The binder covered a largely helical face of the ribonuclease VapC from Microbacteriaceae, where hydrophobic side chains lay among charged ones and short loops ran along the edges. It was a 94-residue minibinder that met this surface mainly through its second helix, with some help from the third.

Target sequence: MATEHRRARYLIDNSVWARLSTDPEVVAALKAFVDFAAPDDVLICPPIAAEVGFGARTPAEHRALREHLSAFPECNEHPTADETMSIQTRLCEGGLLRAAGAMDTVIAAYAIKNEATLLHYDRDFEHIGSVEPQFRHEWIVPRGSLR

Starting binder: EIEELFERLERLNEVAQETLERLEGTDDEDVREWGRHLLNMNEIAAVLSAKAIEAAIEASGENPEEARELLEEVIRTHERIIREAREELERAER

Here is the predicted structure of the unmutated complex.
Amino acid sequence: MATEHRRARYLIDNSVWARLSTDPEVVAALKAFVDFAAPDDVLICPPIAAEVGFGARTPAEHRALREHLSAFPECNEHPTADETMSIQTRLCEGGLLRAAGAMDTVIAAYAIKNEATLLHYDRDFEHIGSVEPQFRHEWIVPRGSLR
Amino acid sequence: EIEELFERLERLNEVAQETLERLEGTDDEDVREWGRHLLNMNEIAAVLSAKAIEAAIEASGENPEEARELLEEVIRTHERIIREAREELERAER
Repeated sequence: MATEHRRARYLIDNSVWARLSTDPEVVAALKAFVDFAAPDDVLICPPIAAEVGFGARTPAEHRALREHLSAFPECNEHPTADETMSIQTRLCEGGLLRAAGAMDTVIAAYAIKNEATLLHYDRDFEHIGSVEPQFRHEWIVPRGSLR
Repeated sequence: EIEELFERLERLNEVAQETLERLEGTDDEDVREWGRHLLNMNEIAAVLSAKAIEAAIEASGENPEEARELLEEVIRTHERIIREAREELERAER
């Protein structure tokens, strides 16, 4: 049995993936992060995959993105509609329903269900985290450090 | 044996990187930006593949066929990535 008690699961939000073409600080930070994570600790989930694929302009670009994403294991657990809407209920009760997008809420539900931490560069996830204590998230680089 | 698969993956990663770097160097700004996007994704995927290879090596004593299948699937994925990148490059170079 492993004594590797520090192994953690991660999801990488499209706010990080999409910046790989333009933001060298994000590229460097993600490479540094990946160097220290075990291969089985970075997952992909349907809403993130769909948003990544939305960036393609041609079928060939979409195939290339799809092949790259196939290198990451898929989440084994899928949140229910009720679990997802429970997060929205907490946002609503905190006066923050409009502060986080519906897709970001689904992504947070995936992170919770799969016991994963979400790496991101999107303030919406801070809002979700402020009302949902089970949701773990980290900024890939400090908030506001990019242009 | 397993070391040979690891070395093959390293060479495939180098070929993919070189191909994507050529795509990043084309005249078309949109194609250059796309090439950089894929290049950086490939580098991330390559690092994670290397960790998966290490895990497969560790597991090979208990389930060597499963470990081999995992490594071969990673290799096939990288070969497809290279093929797609070369096709994109050929289209861009006309």

All structures and outcomes described here were computed, and remain predictions that no measurement has checked. Each mutant was compared with the parent, the best design up to that point. Residues belong to the binder unless marked as the target's, and replacements were in helix 2 unless placed elsewhere.

My guess from the model was that W34V+N42S strengthened binding. W34 had rested on target E61 and L65, whereas valine lay against target R57 and E61. H37 and L38 now reached target L65, and E33 formed a salt bridge with target R57. Removing the bulky ring may have let these neighbours settle closer, though N42S, which only grazed target H68 before and after, was not tested separately. This mutant became the parent.

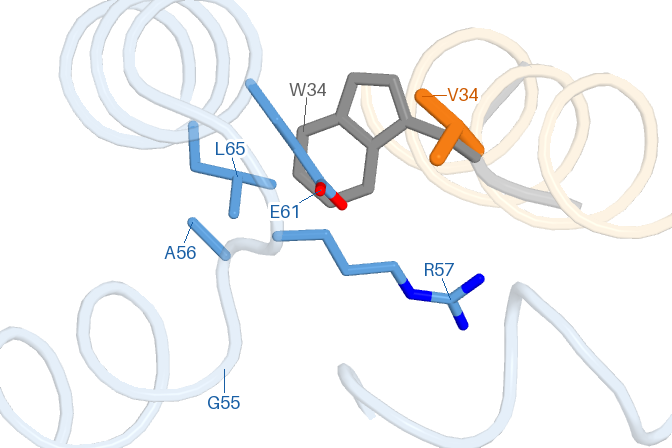
W34V beside target R57, E61 and L65, with the old side chain gray, the new one orange and target residues blue. Each close-up shows one of several predicted models, with close polar atoms joined by dashes; the text goes by what most predictions agree on, which may be fewer bonds.

What H37D+N40D did, basically, was sharply reduce predicted binding. H37 had hydrogen-bonded to target E61 and the backbone of target W17, and N40 to the backbone of target L20. The mutant could not be placed reliably on the target. Aspartate cannot donate such bonds, and partly burying two negative charges was probably costly.

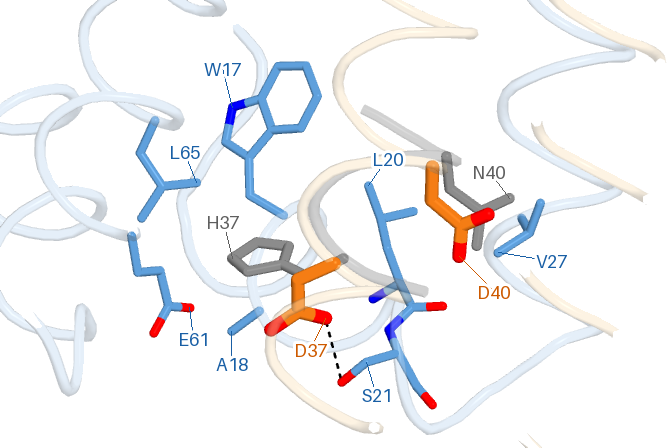
H37D+N40D with target W17, L20, S21, V27, E61 and L65.

Following E33G+R80E, the modelled complex was less stable. Glycine gave up the salt bridge to target R57, and on helix 3 the reversed charge ended the one to target E67. Either loss could have mattered, as could glycine's tendency to loosen a helix.

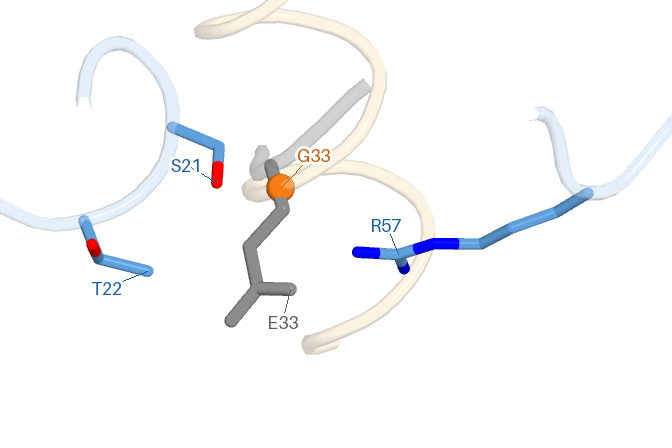
E33G with target S21, T22 and R57.

For H37L+L38T, predicted binding moved in no clear direction. L37 still lay on target S21 and L65, without the histidine's hydrogen bonds. T38 leaned on target H68 and left target A64 and L65. The bonds from H37 thus seemed dispensable when a hydrophobic side chain filled the space. The parent was kept.

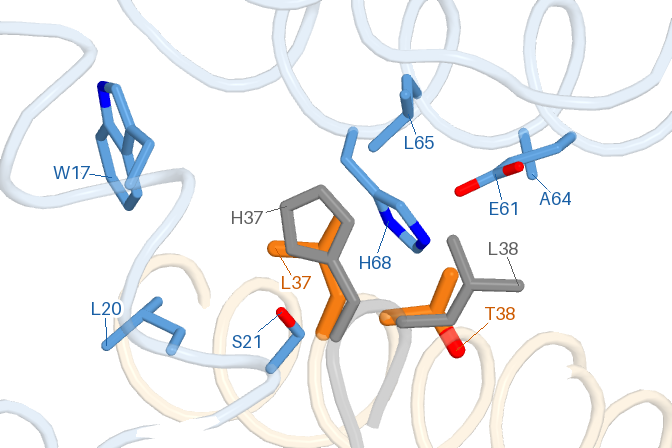
H37L+L38T with target W17, S21, E61, A64, L65 and H68.

My reading of the prediction was that K51R+A55R left binding about unchanged. R51 stayed on target V34, adding a hydrogen bond to its backbone and a salt bridge to target D35. R55 reached the backbone of target P39 and D40, where alanine had made no lasting contact. Competition from water may explain why these additions earned no place in the parent.

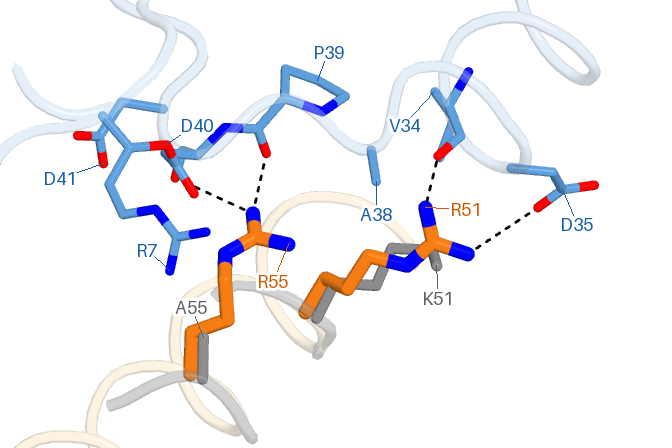
K51R+A55R with target V34, D35, P39 and D40.

What V34A+I44Q did in the model was greatly reduce binding. The binder's V34 had touched target R57 and E61, while I44 had sat among target W17, L30, K31 and V34. No dependable bound arrangement remained. A polar amide suits that mostly hydrophobic patch poorly, but the smaller side chain at 34 may have shared the blame.

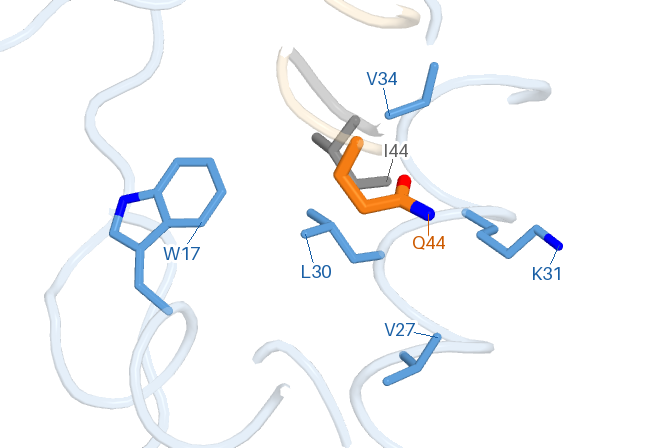
I44Q with target W17, V27, L30, K31 and V34.

Following E33A+H37W, the complex was predicted to be less stable. A33 lost the salt bridge to target R57. W37 kept the bond to the backbone of target W17 and spread onto target G55 and A56, while L38 came away from target A64 and L65. The missing charge or crowding by the larger ring could have been responsible.

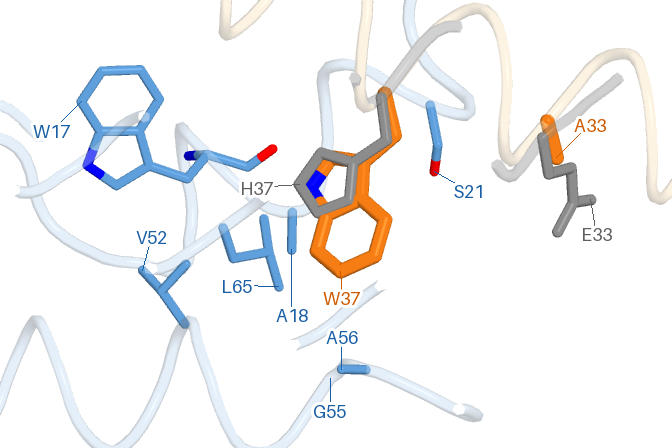
H37W+E33A with target W17, S21, G55, A56 and L65.

For L38I+N40D, the direction of predicted binding was steeply downward. I38 shifted from target L65 and H68 towards target E61. The binder's D40 remained against target L20 and V27, but without the backbone hydrogen bond. Both mutants carrying N40D had fared badly, suggesting a need for the neutral amide, although neither isolated it.

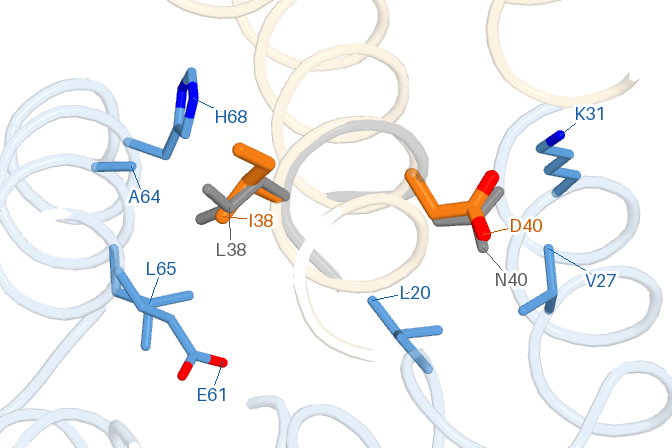
L38I+N40D with target L20, V27, E61, A64, L65 and H68.

My guess from the model was that L38A+E43F left binding much as it was. Alanine gave up the leucine's packing on target A64 and L65, and F43 lay along target K31 in place of a salt bridge. Unless the effects cancelled, neither original side chain was essential. The parent stayed.

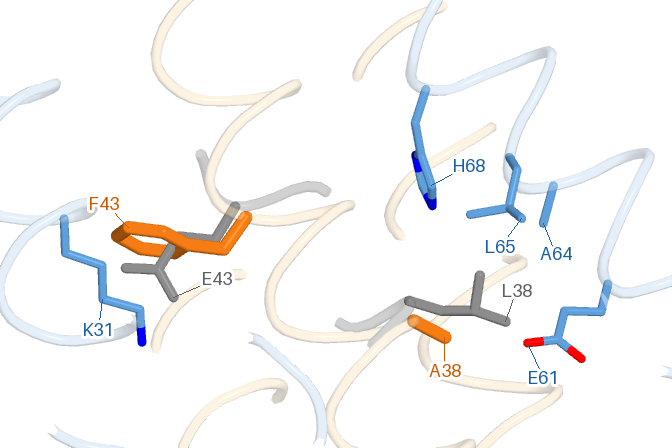
L38A+E43F with target K31, A64, L65 and H68.

What E43W+K51M did was cut predicted binding severely. W43 also traded the salt bridge for packing on target K31, and M51 kept touching target V34 while adding target A38. These modest changes did not explain so large a drop. Since F43 had been tolerated, the lost positive charge at 51 was one suspect.

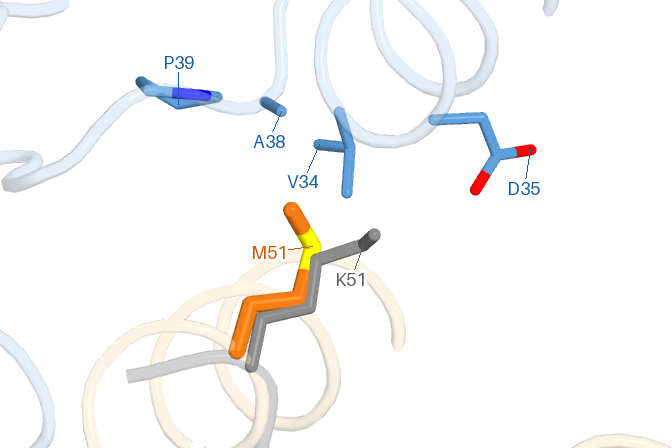
K51M with target V34, D35, A38 and P39.

Following M41T+A45G, the computed complex was less stable. M41 had lain against target W17, H68 and L69, and threonine exchanged the last for target L65. G45 only brushed target F72, on which alanine had rested. Smaller side chains probably filled this central region less well, and both favor a helix less than the originals.

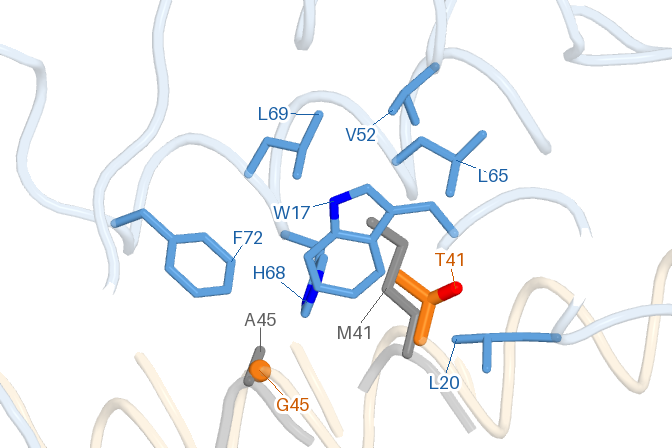
M41T+A45G with target W17, L65, H68, L69 and F72.

For L48M+A55E, the direction of predicted binding was upward. M48 kept the leucine's contacts with target V34 and V42 and extended to target P39 and F72. E55 met target P39, though close to the like charge of target D40. A longer, flexible side chain filling the hydrophobic hollow seemed the likelier cause, but N40 also gained a hydrogen bond to target K31. Both replacements passed into the new parent.

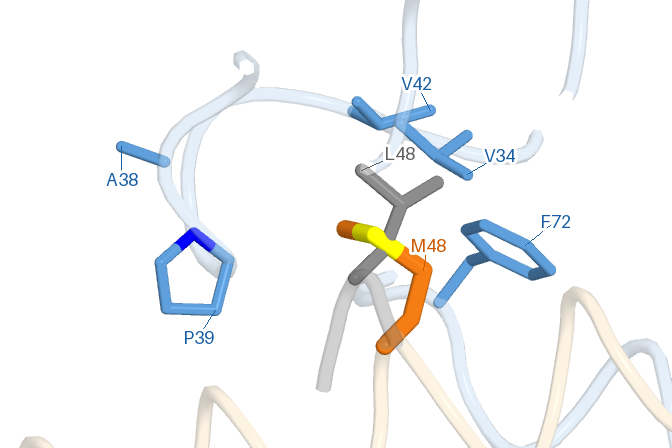
L48M with target V34, P39, V42 and F72.

My reading was that L38I+K51Y greatly weakened modelled binding. In this parent, K51 hydrogen-bonded to the backbone of target V34, D35 and A37, where a helix ends and a loop begins. Tyrosine merely lay against target V34 and P39. I38 again moved from target L65 towards target E61, and I44 lost target V34. Lysine's charged tip suits exposed carbonyl oxygens, so its removal plausibly contributed.

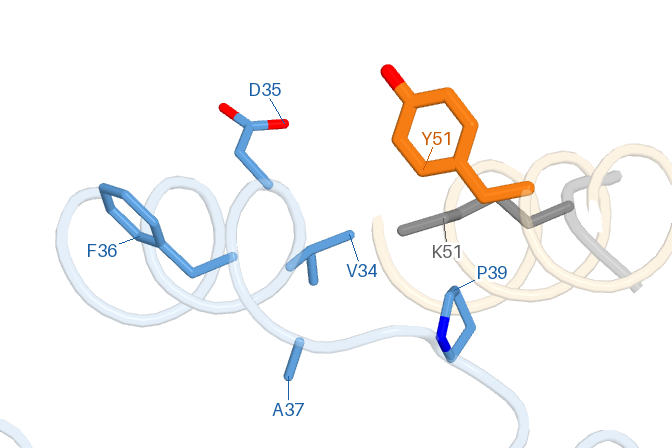
K51Y with target V34, D35, A37 and P39.

What V34A+K51F did, basically, was reduce predicted binding by a wide margin. Alanine no longer reached target R57, and F51 abandoned the backbone bonds for target V34, V42 and F72. The binder docked differently, perhaps because the ring was drawn into the hollow that M48 had filled.

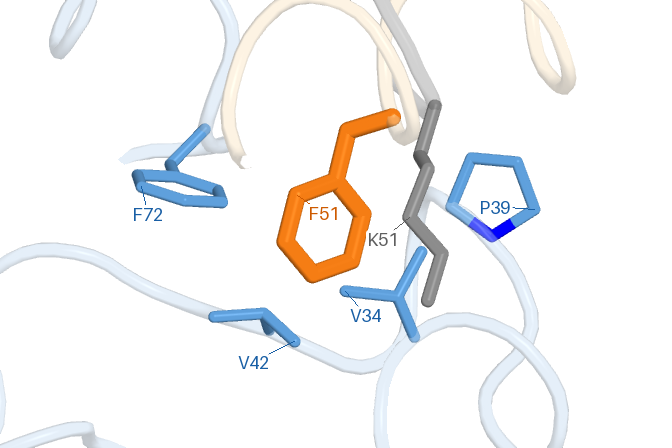
K51F with target V34, P39, V42 and F72, the old binder laid onto the new pose.

Following Q17E+L38Q, the modelled complex was more stable. On helix 1, E17 turned a hydrogen bond with target K31 into a salt bridge. Q38 gave up packing on target L65 for a hydrogen bond to target H68, and M41 gained target L20 while losing target L69. Either new polar pairing could have supplied the gain. This mutant became the parent.

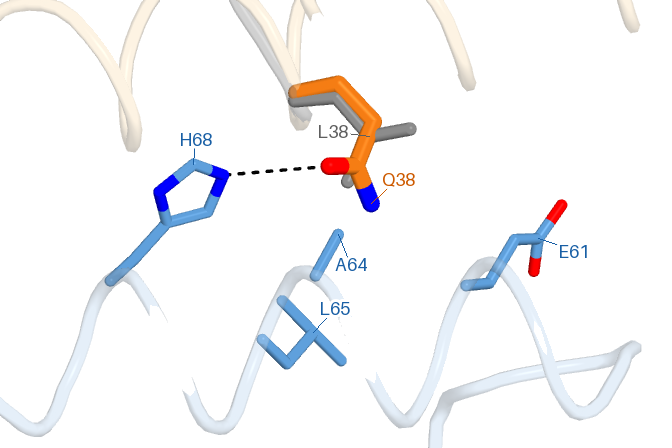
L38Q with target E61, A64, L65 and H68.

For E33H+E55W, predicted binding showed no real movement. E33, by now resting on target T22, gave way to a histidine that touched target S21 and hydrogen-bonded to target R57. W55 stayed on target P39 and removed the like-charge pairing with target D40, which had apparently cost little. Neither replacement was carried forward.

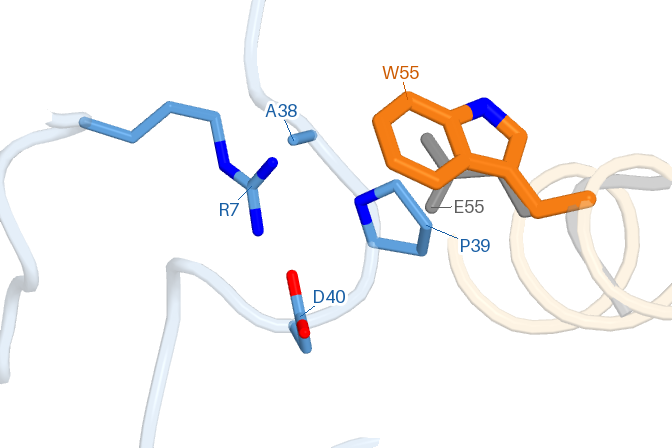
E55W with target R7, A38, P39 and D40.

My guess from the model was that E43D+K51Y weakened binding. D43 preserved the salt bridge with target K31, whereas Y51 lay on target D35 and P39 without the lysine's backbone bonds. That pointed to position 51 as the likelier cause, and the parent was retained.

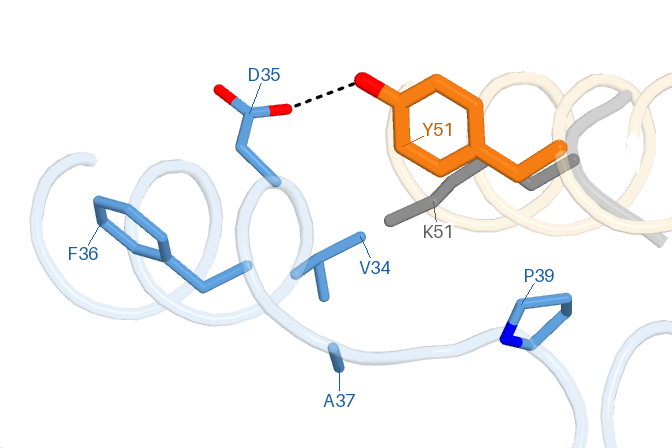
K51Y with target V34, D35, A37 and P39.

The best design combined W34V+N42S, L48M+A55E and Q17E+L38Q. It was predicted to bind far better than the starting binder, with a confidently modelled interface.

Final binder: EIEELFERLERLNEVAEETLERLEGTDDEDVREVGRHQLNMSEIAAVMSAKAIEEAIEASGENPEEARELLEEVIRTHERIIREAREELERAER

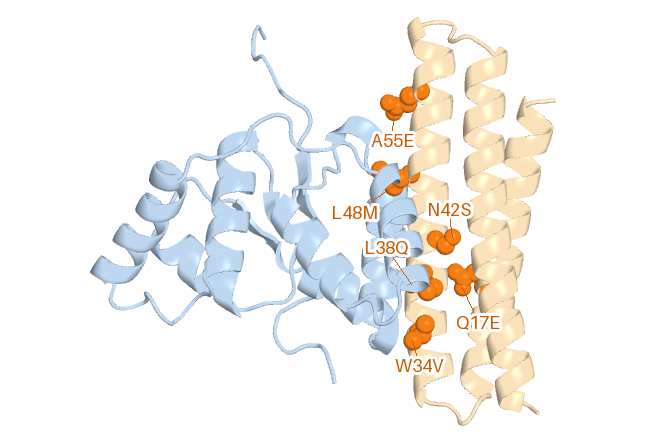
The final complex, with the target pale blue, the binder pale orange and side chains that differ from the start as orange spheres.

Taken together, the predictions favored a hydrophobic strip along helix 2: M41 on target W17, L20 and H68, I44 on target W17, L30 and V34, and M48 reaching target P39, V42 and F72. Beside it they favored a neutral hydrogen-bond donor at 40 for the backbone of target L20, and a positive side chain at 51 for the helix end around target V34. The best design also had valine at 34, glutamine at 38 facing target H68, and complementary charges around the rim: E17 and E43 for target K31, D30 for target R57, and R80 for target E67. Positions 38 and 55 accepted varied side chains.

The predictions disfavored every mutant with an uncharged residue at 51, aspartate at 40, isoleucine at 38, or alanine or glycine at 33 or 34. The same held for those with a polar residue at 44, smaller residues at 41 and 45, aspartate or tryptophan at 37, or a reversed charge at 80. Because replacements always came in pairs, these warnings were firmest where they recurred with different partners, above all at position 51.